The target is a CNH domain-containing protein from Mesangiospermae, and the binder is a nanobody; each chain is numbered sequentially from its first residue.

Target sequence: MVHSAYDSFELLTDSPSKIESIESYGSKILLGCSDGSLRIYAPSQPPPLSQPDELRKEPYALERCVSGFAKKPLISMQVVESRELLLSLSESIALHRLPNFEAVAVITKAKGAHVFCWDEERGFLCFARQKRVCIFRHEGNSFL

Starting nanobody sequence: EVQLVESGGGLVQAGGSLRLSCVASGIEIGTLPMAWYRQPPGNERDWVATIRSDKTKYADSVKGRFTVSRDNAKNTLYLQMNSLEPEDTATYYCWDDFFKIWGQGTLVTVSS

Co-folded model of the target and the binder:
Amino acid sequence: MVHSAYDSFELLTDSPSKIESIESYGSKILLGCSDGSLRIYAPSQPPPLSQPDELRKEPYALERCVSGFAKKPLISMQVVESRELLLSLSESIALHRLPNFEAVAVITKAKGAHVFCWDEERGFLCFARQKRVCIFRHEGNSFL
Amino acid sequence: EVQLVESGGGLVQAGGSLRLSCVASGIEIGTLPMAWYRQPPGNERDWVATIRSDKTKYADSVKGRFTVSRDNAKNTLYLQMNSLEPEDTATYYCWDDFFKIWGQGTLVTVSS
């Protein structure tokens, strides 16, 4: 008899704001919300052994909510672990230092993009704006 | 494009002062790690100073004489150079740690 099983659990059943993007950072889950907030979930301590097995799941709990992380919805995010940075797209691409989410810089050249990707291996920044895809890369003394 | 543009170089007598500017475009520099380098005539490019958030570091040859700072309202990195010596003669370059790009450089000549 073949038994094949995937198991799942709901991380969050009633979000206070629409979730626009999700990213992982180590054991943490990052949620980018339509209200511009960033919500960070981390694994909770397991419940005591005296509780039912259902209550002994490895749930995630809200560790931090950064209200006003952006002024507009956080529609895309990418963690660049090698640099300890979070890249997030709202009106433009913002850089924040991990693990504390300290603001670092804003790539204003990407203003108006609706999706992006940073290719760390090649040093490419790709983003789409309207129906165009732009690839920015190092060229001599500029990033074009 | 993302660019760094240096300015403020020139000819100055030993003991004088200059302030170099590096204006960024295509990126708001905020607390981005940035640095100044210099290339003396006929030599390799040498590190001068780094600013990372509010922390600064300096090469031993410039400590106490040079100060790196930035003005985010003007999106500009500065290098204040005091007590200049002829050995400070070089082309000075601004460096951005995220895109890993240089400015075009600004020449500083310190005469005896």

Every structure and every effect on binding described here was computed, by a prediction model judging the modelled interface, and none was measured.

## F99L, in CDR3

The first mutation replaced the binder's F99, near the middle of CDR3, with leucine. In the starting design the phenylalanine ring packed against three target residues, I107, W118 and F143, all on strands and all nonpolar. Leucine is also nonpolar, but smaller and without a ring.

The variant was less likely to bind, by the model, so the starting design remained the current lead. L99 still packed on W118 and F143 but lost I107, while the binder's neighbouring I101 picked up a contact with F143. The likely reason is that leucine was too small to cover everything the ring had covered.

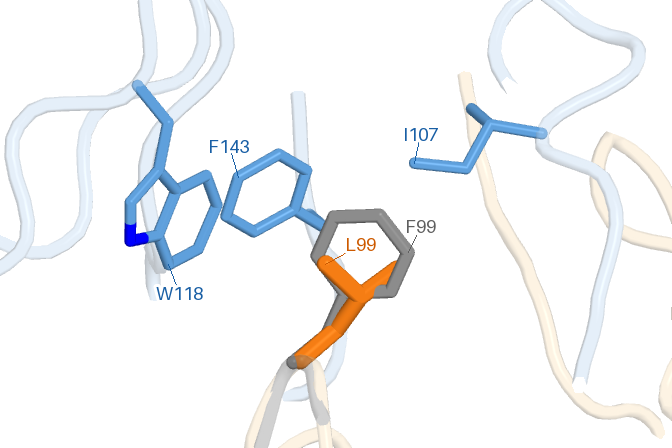
Close-up of F99L, with the old side chain in gray, the new one in orange and the target's I107, W118 and F143 in blue. Only one of the repeated predictions is pictured each time, with dashes for its possible hydrogen bonds; a bond that most other predictions lack is treated as absent in the text.

## G30L, in CDR1

The binder's G30 sits in CDR1, the loop that runs beside target strand residues 103 to 107. Having no side chain, it made only slight contact with the target's V104. The mutation put a leucine there.

By the model, this variant was more likely to bind, and it became the current lead. L30 packed on A103, V104 and A105 of the target. Nearby, the binder's T31 came into contact with E102 and S53 formed a hydrogen bond to E102, though I27 gave up its packing on I107. Probably the gain came largely from a nonpolar side chain covering a nonpolar stretch that glycine had left open.

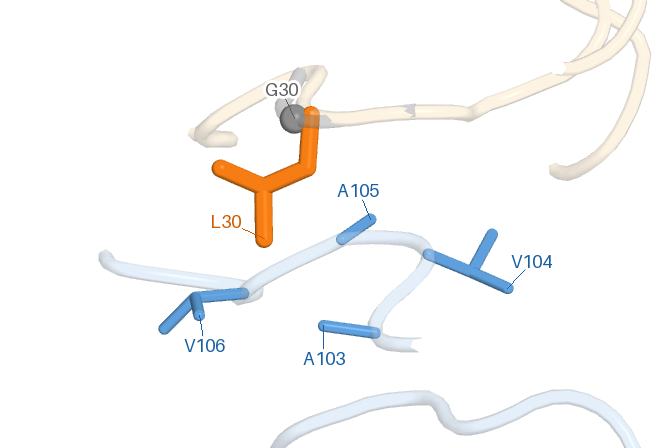
Close-up of G30L beside target residues A103, V104, A105 and V106.

## I27T, in CDR1

I27 lies near the start of CDR1. In the current lead its side chain packed on the target's A105, and its backbone made a hydrogen bond to T108. Threonine is smaller and carries a hydroxyl group.

The model judged this variant much less likely to bind, and the mutation was dropped. T27's side chain formed a hydrogen bond to the backbone of V106, but both the packing on A105 and the backbone bond to T108 were gone. A plausible reading is that one new polar contact did not repay the loss of nonpolar contact.

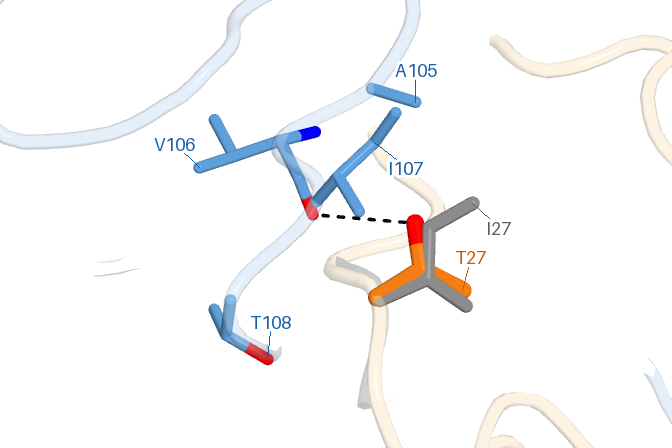
Close-up of I27T, with target residues A105, V106, I107 and T108.

## T31I, in CDR1

T31 was well connected. Its side chain formed a hydrogen bond to the backbone of the target's A103, its backbone bonded to R97 and paired with the backbone of V104, and it packed on E102. Isoleucine keeps a similar branched shape but cannot make the side-chain hydrogen bond.

This variant was about as likely to bind as the current lead, by the model, and the lead was left unchanged. I31 kept the backbone pairing with V104 and packed on E102, A103 and V104, while the hydrogen bonds to A103 and R97 disappeared. The added nonpolar contact may have offset the lost polar ones.

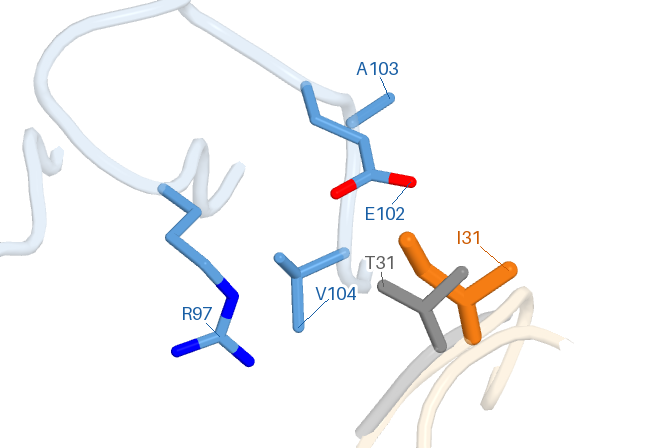
Close-up of T31I, with target residues R97, E102, A103 and V104.

## I27N, in CDR1

This mutation returned to I27, which still packed on A105 and bonded through its backbone to T108. Asparagine is not far from isoleucine in size, but its side chain ends in a polar amide.

The variant was much less likely to bind, by the model, and the current lead stood. N27 came near V106, I107 and T108 without settling firmly against any of them, and the contact with A105 was lost. Elsewhere, the binder's R52 packed on the target's R97. The likely problem was polarity: an amide gains little from a nonpolar surface like the one isoleucine had been covering.

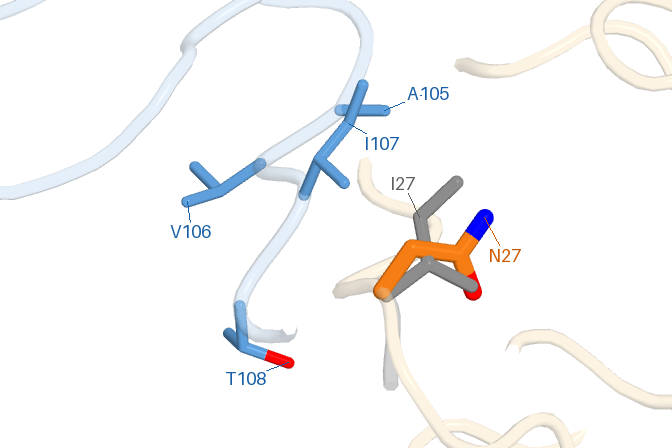
Close-up of I27N, with target residues A105, V106, I107 and T108.

## G26M, in CDR1

G26 opens CDR1 and works entirely through its backbone, which formed hydrogen bonds with the backbones of the target's T108 and K109 and a further bond to T108. Methionine adds a long, flexible, nonpolar side chain to a position that had none.

By the model, the variant was less likely to bind, and G26 was kept. All of its backbone bonds survived, and M26 also packed on K109. The binder's V2 and F99 gained contact with F136, but D97 lost its backbone hydrogen bond to R83. These contacts do not clearly explain the result, since more were gained than lost. What they do show is that extra contact is no guarantee of a better prediction.

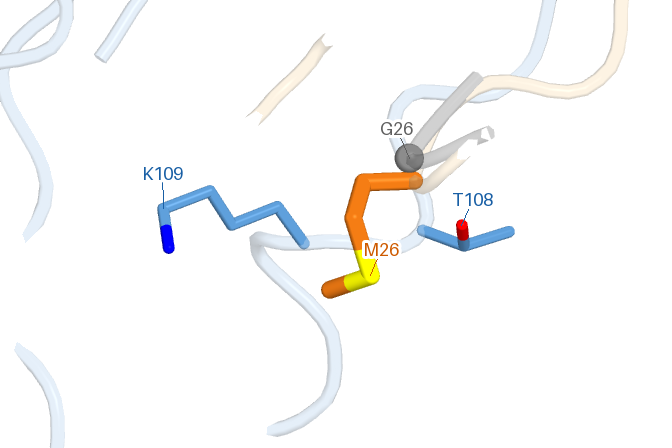
Close-up of G26M, with target residues T108 and K109.

## F99I, in CDR3

Here F99 was changed again, this time to isoleucine. In the current lead the ring packed on I107 and F143. Isoleucine is nonpolar, but like leucine it is smaller than phenylalanine and has no ring.

The variant was less likely to bind, by the model, and the lead did not change. I99 made only light contact with I107 and H138, and the packing on F143 vanished. The binder's I27 reached I107, which did not make up the difference. As with leucine, the smaller side chain probably left part of the nonpolar surface uncovered.

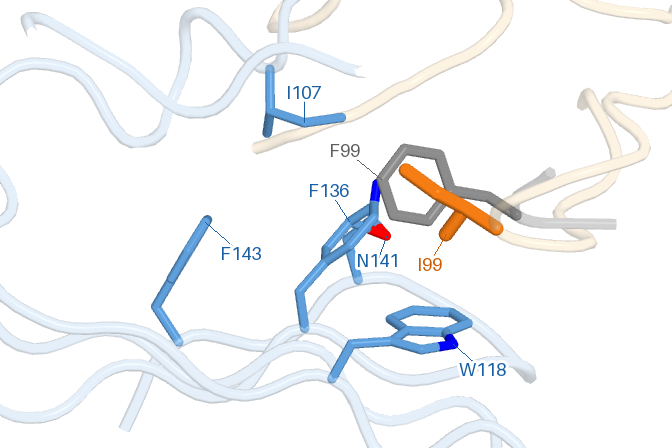
Close-up of F99I, with target residues I107, W118, F136, N141 and F143.

## F99W, in CDR3

The same position then received tryptophan, which is aromatic like phenylalanine but larger. The residue it replaced was again packing on I107 and F143.

This variant was much less likely to bind, by the model, so F99 stayed. W99 packed on I107 but not on F143. I27 gained contact with I107 and K100 with H138, yet E1 lost its packing on L144, and D97 and F98 both lost their backbone hydrogen bonds to R83. Tryptophan was probably too bulky for this spot, which would fit the losses among its neighbours.

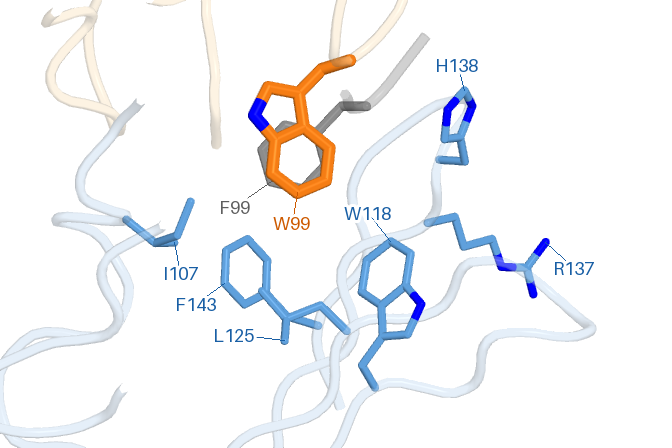
Close-up of F99W, with target residues I107, W118, L125, R137, H138 and F143.

## K100R, in CDR3

K100 follows F99 in CDR3. Its backbone formed a hydrogen bond to the target's H138, and its positive charge sat close to that of R83, normally an unfavorable pairing. Arginine keeps the positive charge but spreads it over a broader, flatter group.

The model found this variant more likely to bind, and it became the current lead, now carrying both G30L and K100R. Yet the contacts were the same as before: the backbone bond to H138 and the like charge near R83. Nothing in them accounts for the improvement, so its cause is best left open.

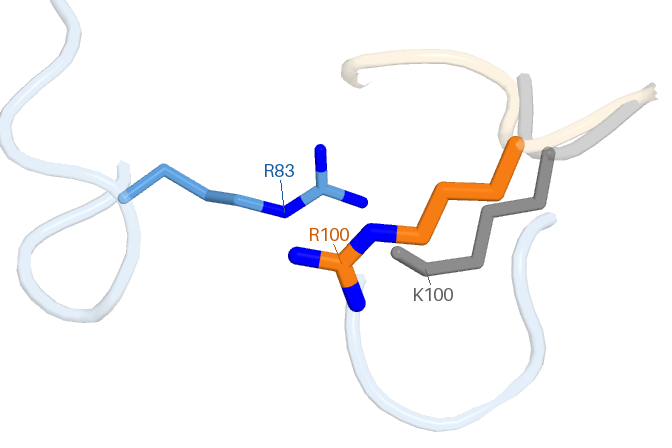
Close-up of K100R, with the target's R83.

## L32F, in CDR1

L32 sits at the end of CDR1's contact stretch. Its backbone paired with that of the target's V104, and its side chain packed on the same residue. Phenylalanine is nonpolar too, but larger.

By the model, the variant was much less likely to bind, and it was not carried forward. F32 kept the pairing and the packing on V104 and reached L85 and L95 as well. At the same time, the binder's E28 lost its packing on V106 and I101 lost F143. One plausible inference is that the larger ring crowded the interface and cost more around it than it gained directly.

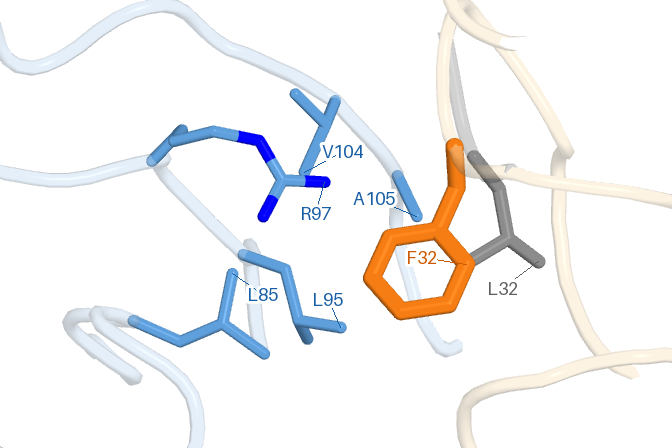
Close-up of L32F, with target residues L85, L95, R97, V104 and A105.

## I101L, in CDR3

I101 is the last CDR3 residue to touch the target, packing on H138, S142 and F143. Leucine has the same atoms in a different branching pattern.

This variant was about as likely to bind as the current lead, by the model, so the lead kept its isoleucine. L101 packed on the same three residues. At the framework edge, E1 and Q3 also packed on S142, and Q3 formed a hydrogen bond to it. Equal size and equal nonpolar character probably explain why the exchange mattered so little.

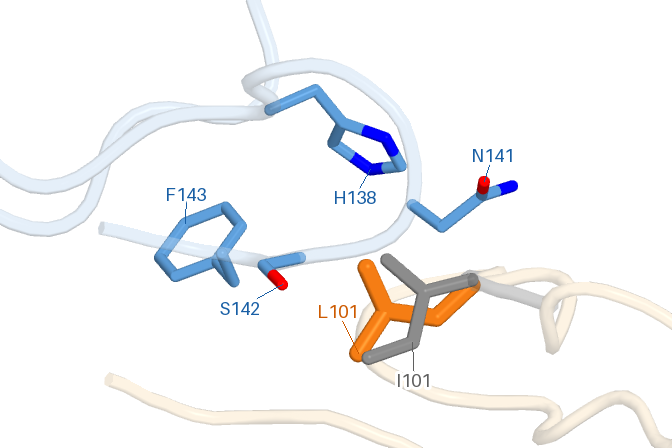
Close-up of I101L, with target residues H138, N141, S142 and F143.

## L32K, in CDR1

L32, still paired with and packed on V104, was next changed to lysine, which replaces a compact nonpolar side chain with a long one ending in a positive charge.

The variant was much less likely to bind, by the model, and L32 was retained. The model could not place the binder reliably, so no contacts can be described for K32. The likely cause is a charged group put where a nonpolar one had been resting on valine.

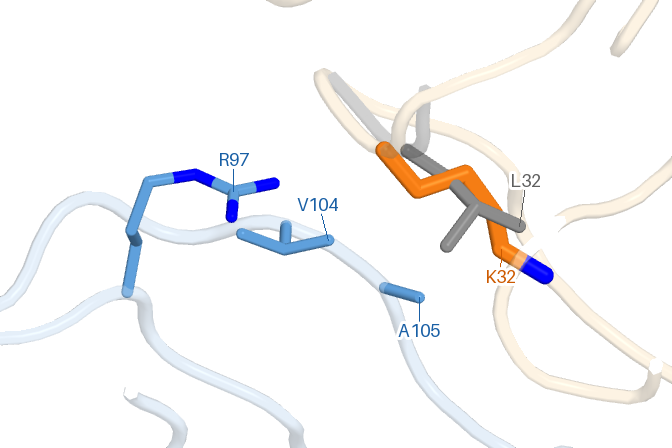
Close-up of L32K, with target residues R97, V104 and A105.

## F98M, in CDR3

F98 packed on L85, L87, L95 and W118 of the target, and its backbone formed a hydrogen bond to R83. Methionine is nonpolar and fairly long, but flexible and not aromatic.

By the model, this variant was much less likely to bind, and the current lead was unchanged. M98 kept the backbone bond and the packing on L85 and L95, but lost L87 and W118. L30 gained A103 while losing its backbone pairing with V104, D97 lost its bond to R83, and I101 lost H138. Methionine probably could not replace the broad nonpolar face of the ring.

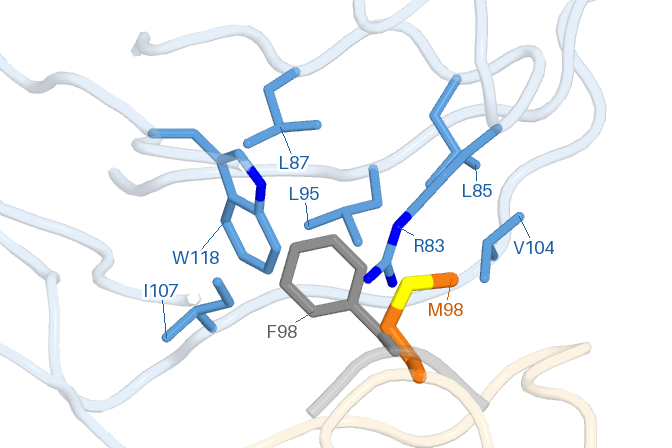
Close-up of F98M, with target residues R83, L85, L87, L95, V104, I107 and W118.

## G26P, in CDR1

G26, with its backbone bonds to T108 and K109, was now replaced by proline, whose ring makes the backbone rigid.

The variant was less likely to bind, by the model, and glycine stayed. P26 preserved those bonds and packed on K109. The losses came further along the loop: I27 lost both its packing on A105 and its backbone bond to T108, and L30 lost its backbone pairing with V104. The stiffer residue may have disturbed how the rest of CDR1 settled.

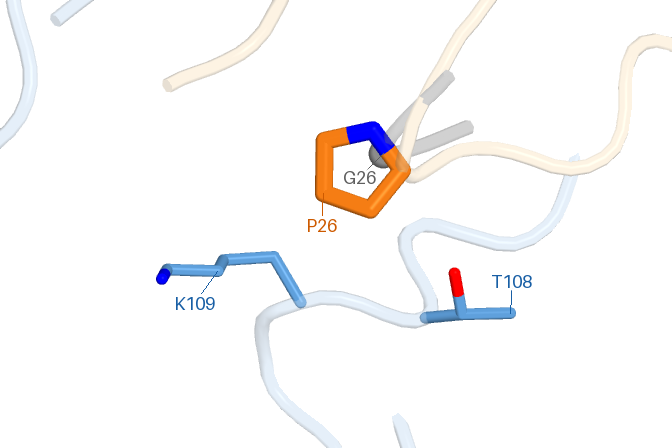
Close-up of G26P, with target residues T108 and K109.

## I101Y, in CDR3

I101, packed on H138, S142 and F143, was changed to tyrosine, which is larger, aromatic and tipped with a hydroxyl group.

This variant was much less likely to bind, by the model, and was set aside. Y101's side chain formed a hydrogen bond to the backbone of R137, but all three packing contacts were gone. E1 also lost L144, V2 its backbone bond with F143, and D97 its bond to R83. Tyrosine was probably too large to sit where isoleucine had.

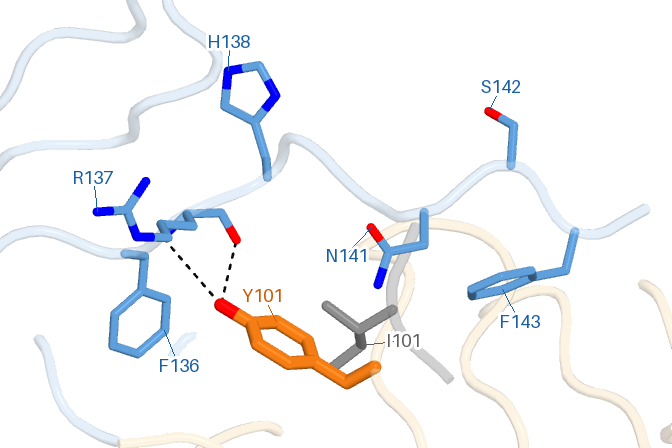
Close-up of I101Y, with target residues F136, R137, H138, N141, S142 and F143.

## I27S, in CDR1

I27, packed on A105 and bonded through its backbone to T108, was replaced by serine, which is small and polar.

By the model, the variant was much less likely to bind, so isoleucine remained. S27 kept the backbone bond to T108 but lost the packing on A105. That makes it an informative comparison: with the backbone bond still in place, the missing nonpolar side chain is the likeliest reason for the drop.

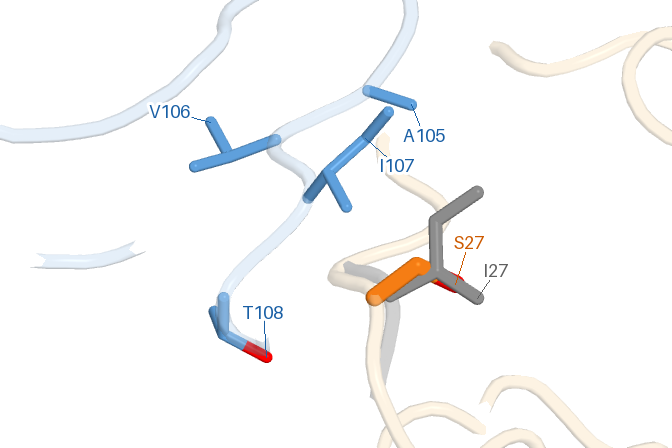
Close-up of I27S, with target residues A105, V106, I107 and T108.

## D54G, in CDR2

D54 lies in CDR2 and had no steady contact with the target. Glycine removes its side chain and its negative charge.

The variant was about as likely to bind as the current lead, by the model, and D54 was kept. G54 had no steady contact either. L30 lost its backbone pairing with V104, without a visible effect on the prediction. A side chain that does not touch the target would be expected to matter little.

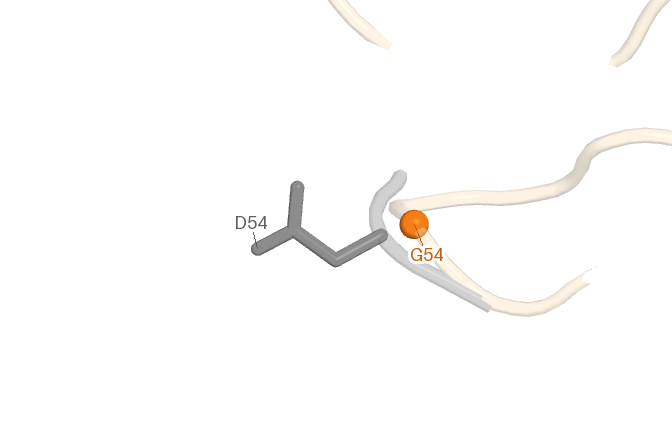
Close-up of D54G, where no target residue is close enough to be drawn.

## The best design and what this target wants

The overall best was the lead carrying G30L and K100R. It was much more likely to bind than the starting design, by the model.

Final nanobody sequence: EVQLVESGGGLVQAGGSLRLSCVASGIEILTLPMAWYRQPPGNERDWVATIRSDKTKYADSVKGRFTVSRDNAKNTLYLQMNSLEPEDTATYYCWDDFFRIWGQGTLVTVSS

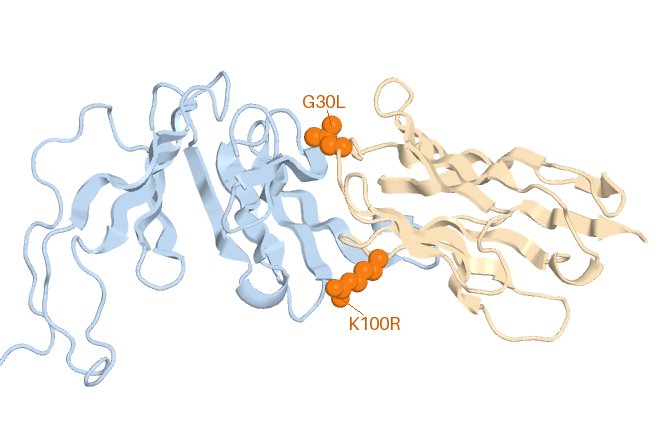
The whole final complex, with the target in pale blue, the binder in pale orange and the side chains that differ from the start shown as orange spheres.

The predictions favor a binder that lays CDR1 along the target's strand residues 103 to 107 and fills the neighbouring nonpolar surface with CDR3. In CDR1, position 27 needs a nonpolar side chain, since threonine, asparagine and serine all fared much worse than isoleucine. Position 30 rewards leucine over glycine. Position 32 favors leucine, with both a larger ring and a positive charge strongly disfavored. Position 31 accepts threonine or isoleucine. Position 26 is best left as glycine, although the contacts explain this only partly.

In CDR3, phenylalanine is favored at 98, where methionine was the only alternative tried, and at 99, where leucine and isoleucine did worse and tryptophan worse still. Position 101 wants a mid-sized nonpolar residue: isoleucine and leucine were equivalent, while tyrosine was strongly disfavored. Arginine is preferred to lysine at 100, for reasons the contacts do not show.

The main things to avoid are polar or charged side chains in place of the nonpolar ones at 27 and 32, and oversized rings at 32, 99 and 101. New contacts alone are a poor guide, because several disfavored variants gained some while losing others nearby. The contacts of E1, V2, E28 and D97 recur in the models, but those residues were never mutated, so their importance remains untested.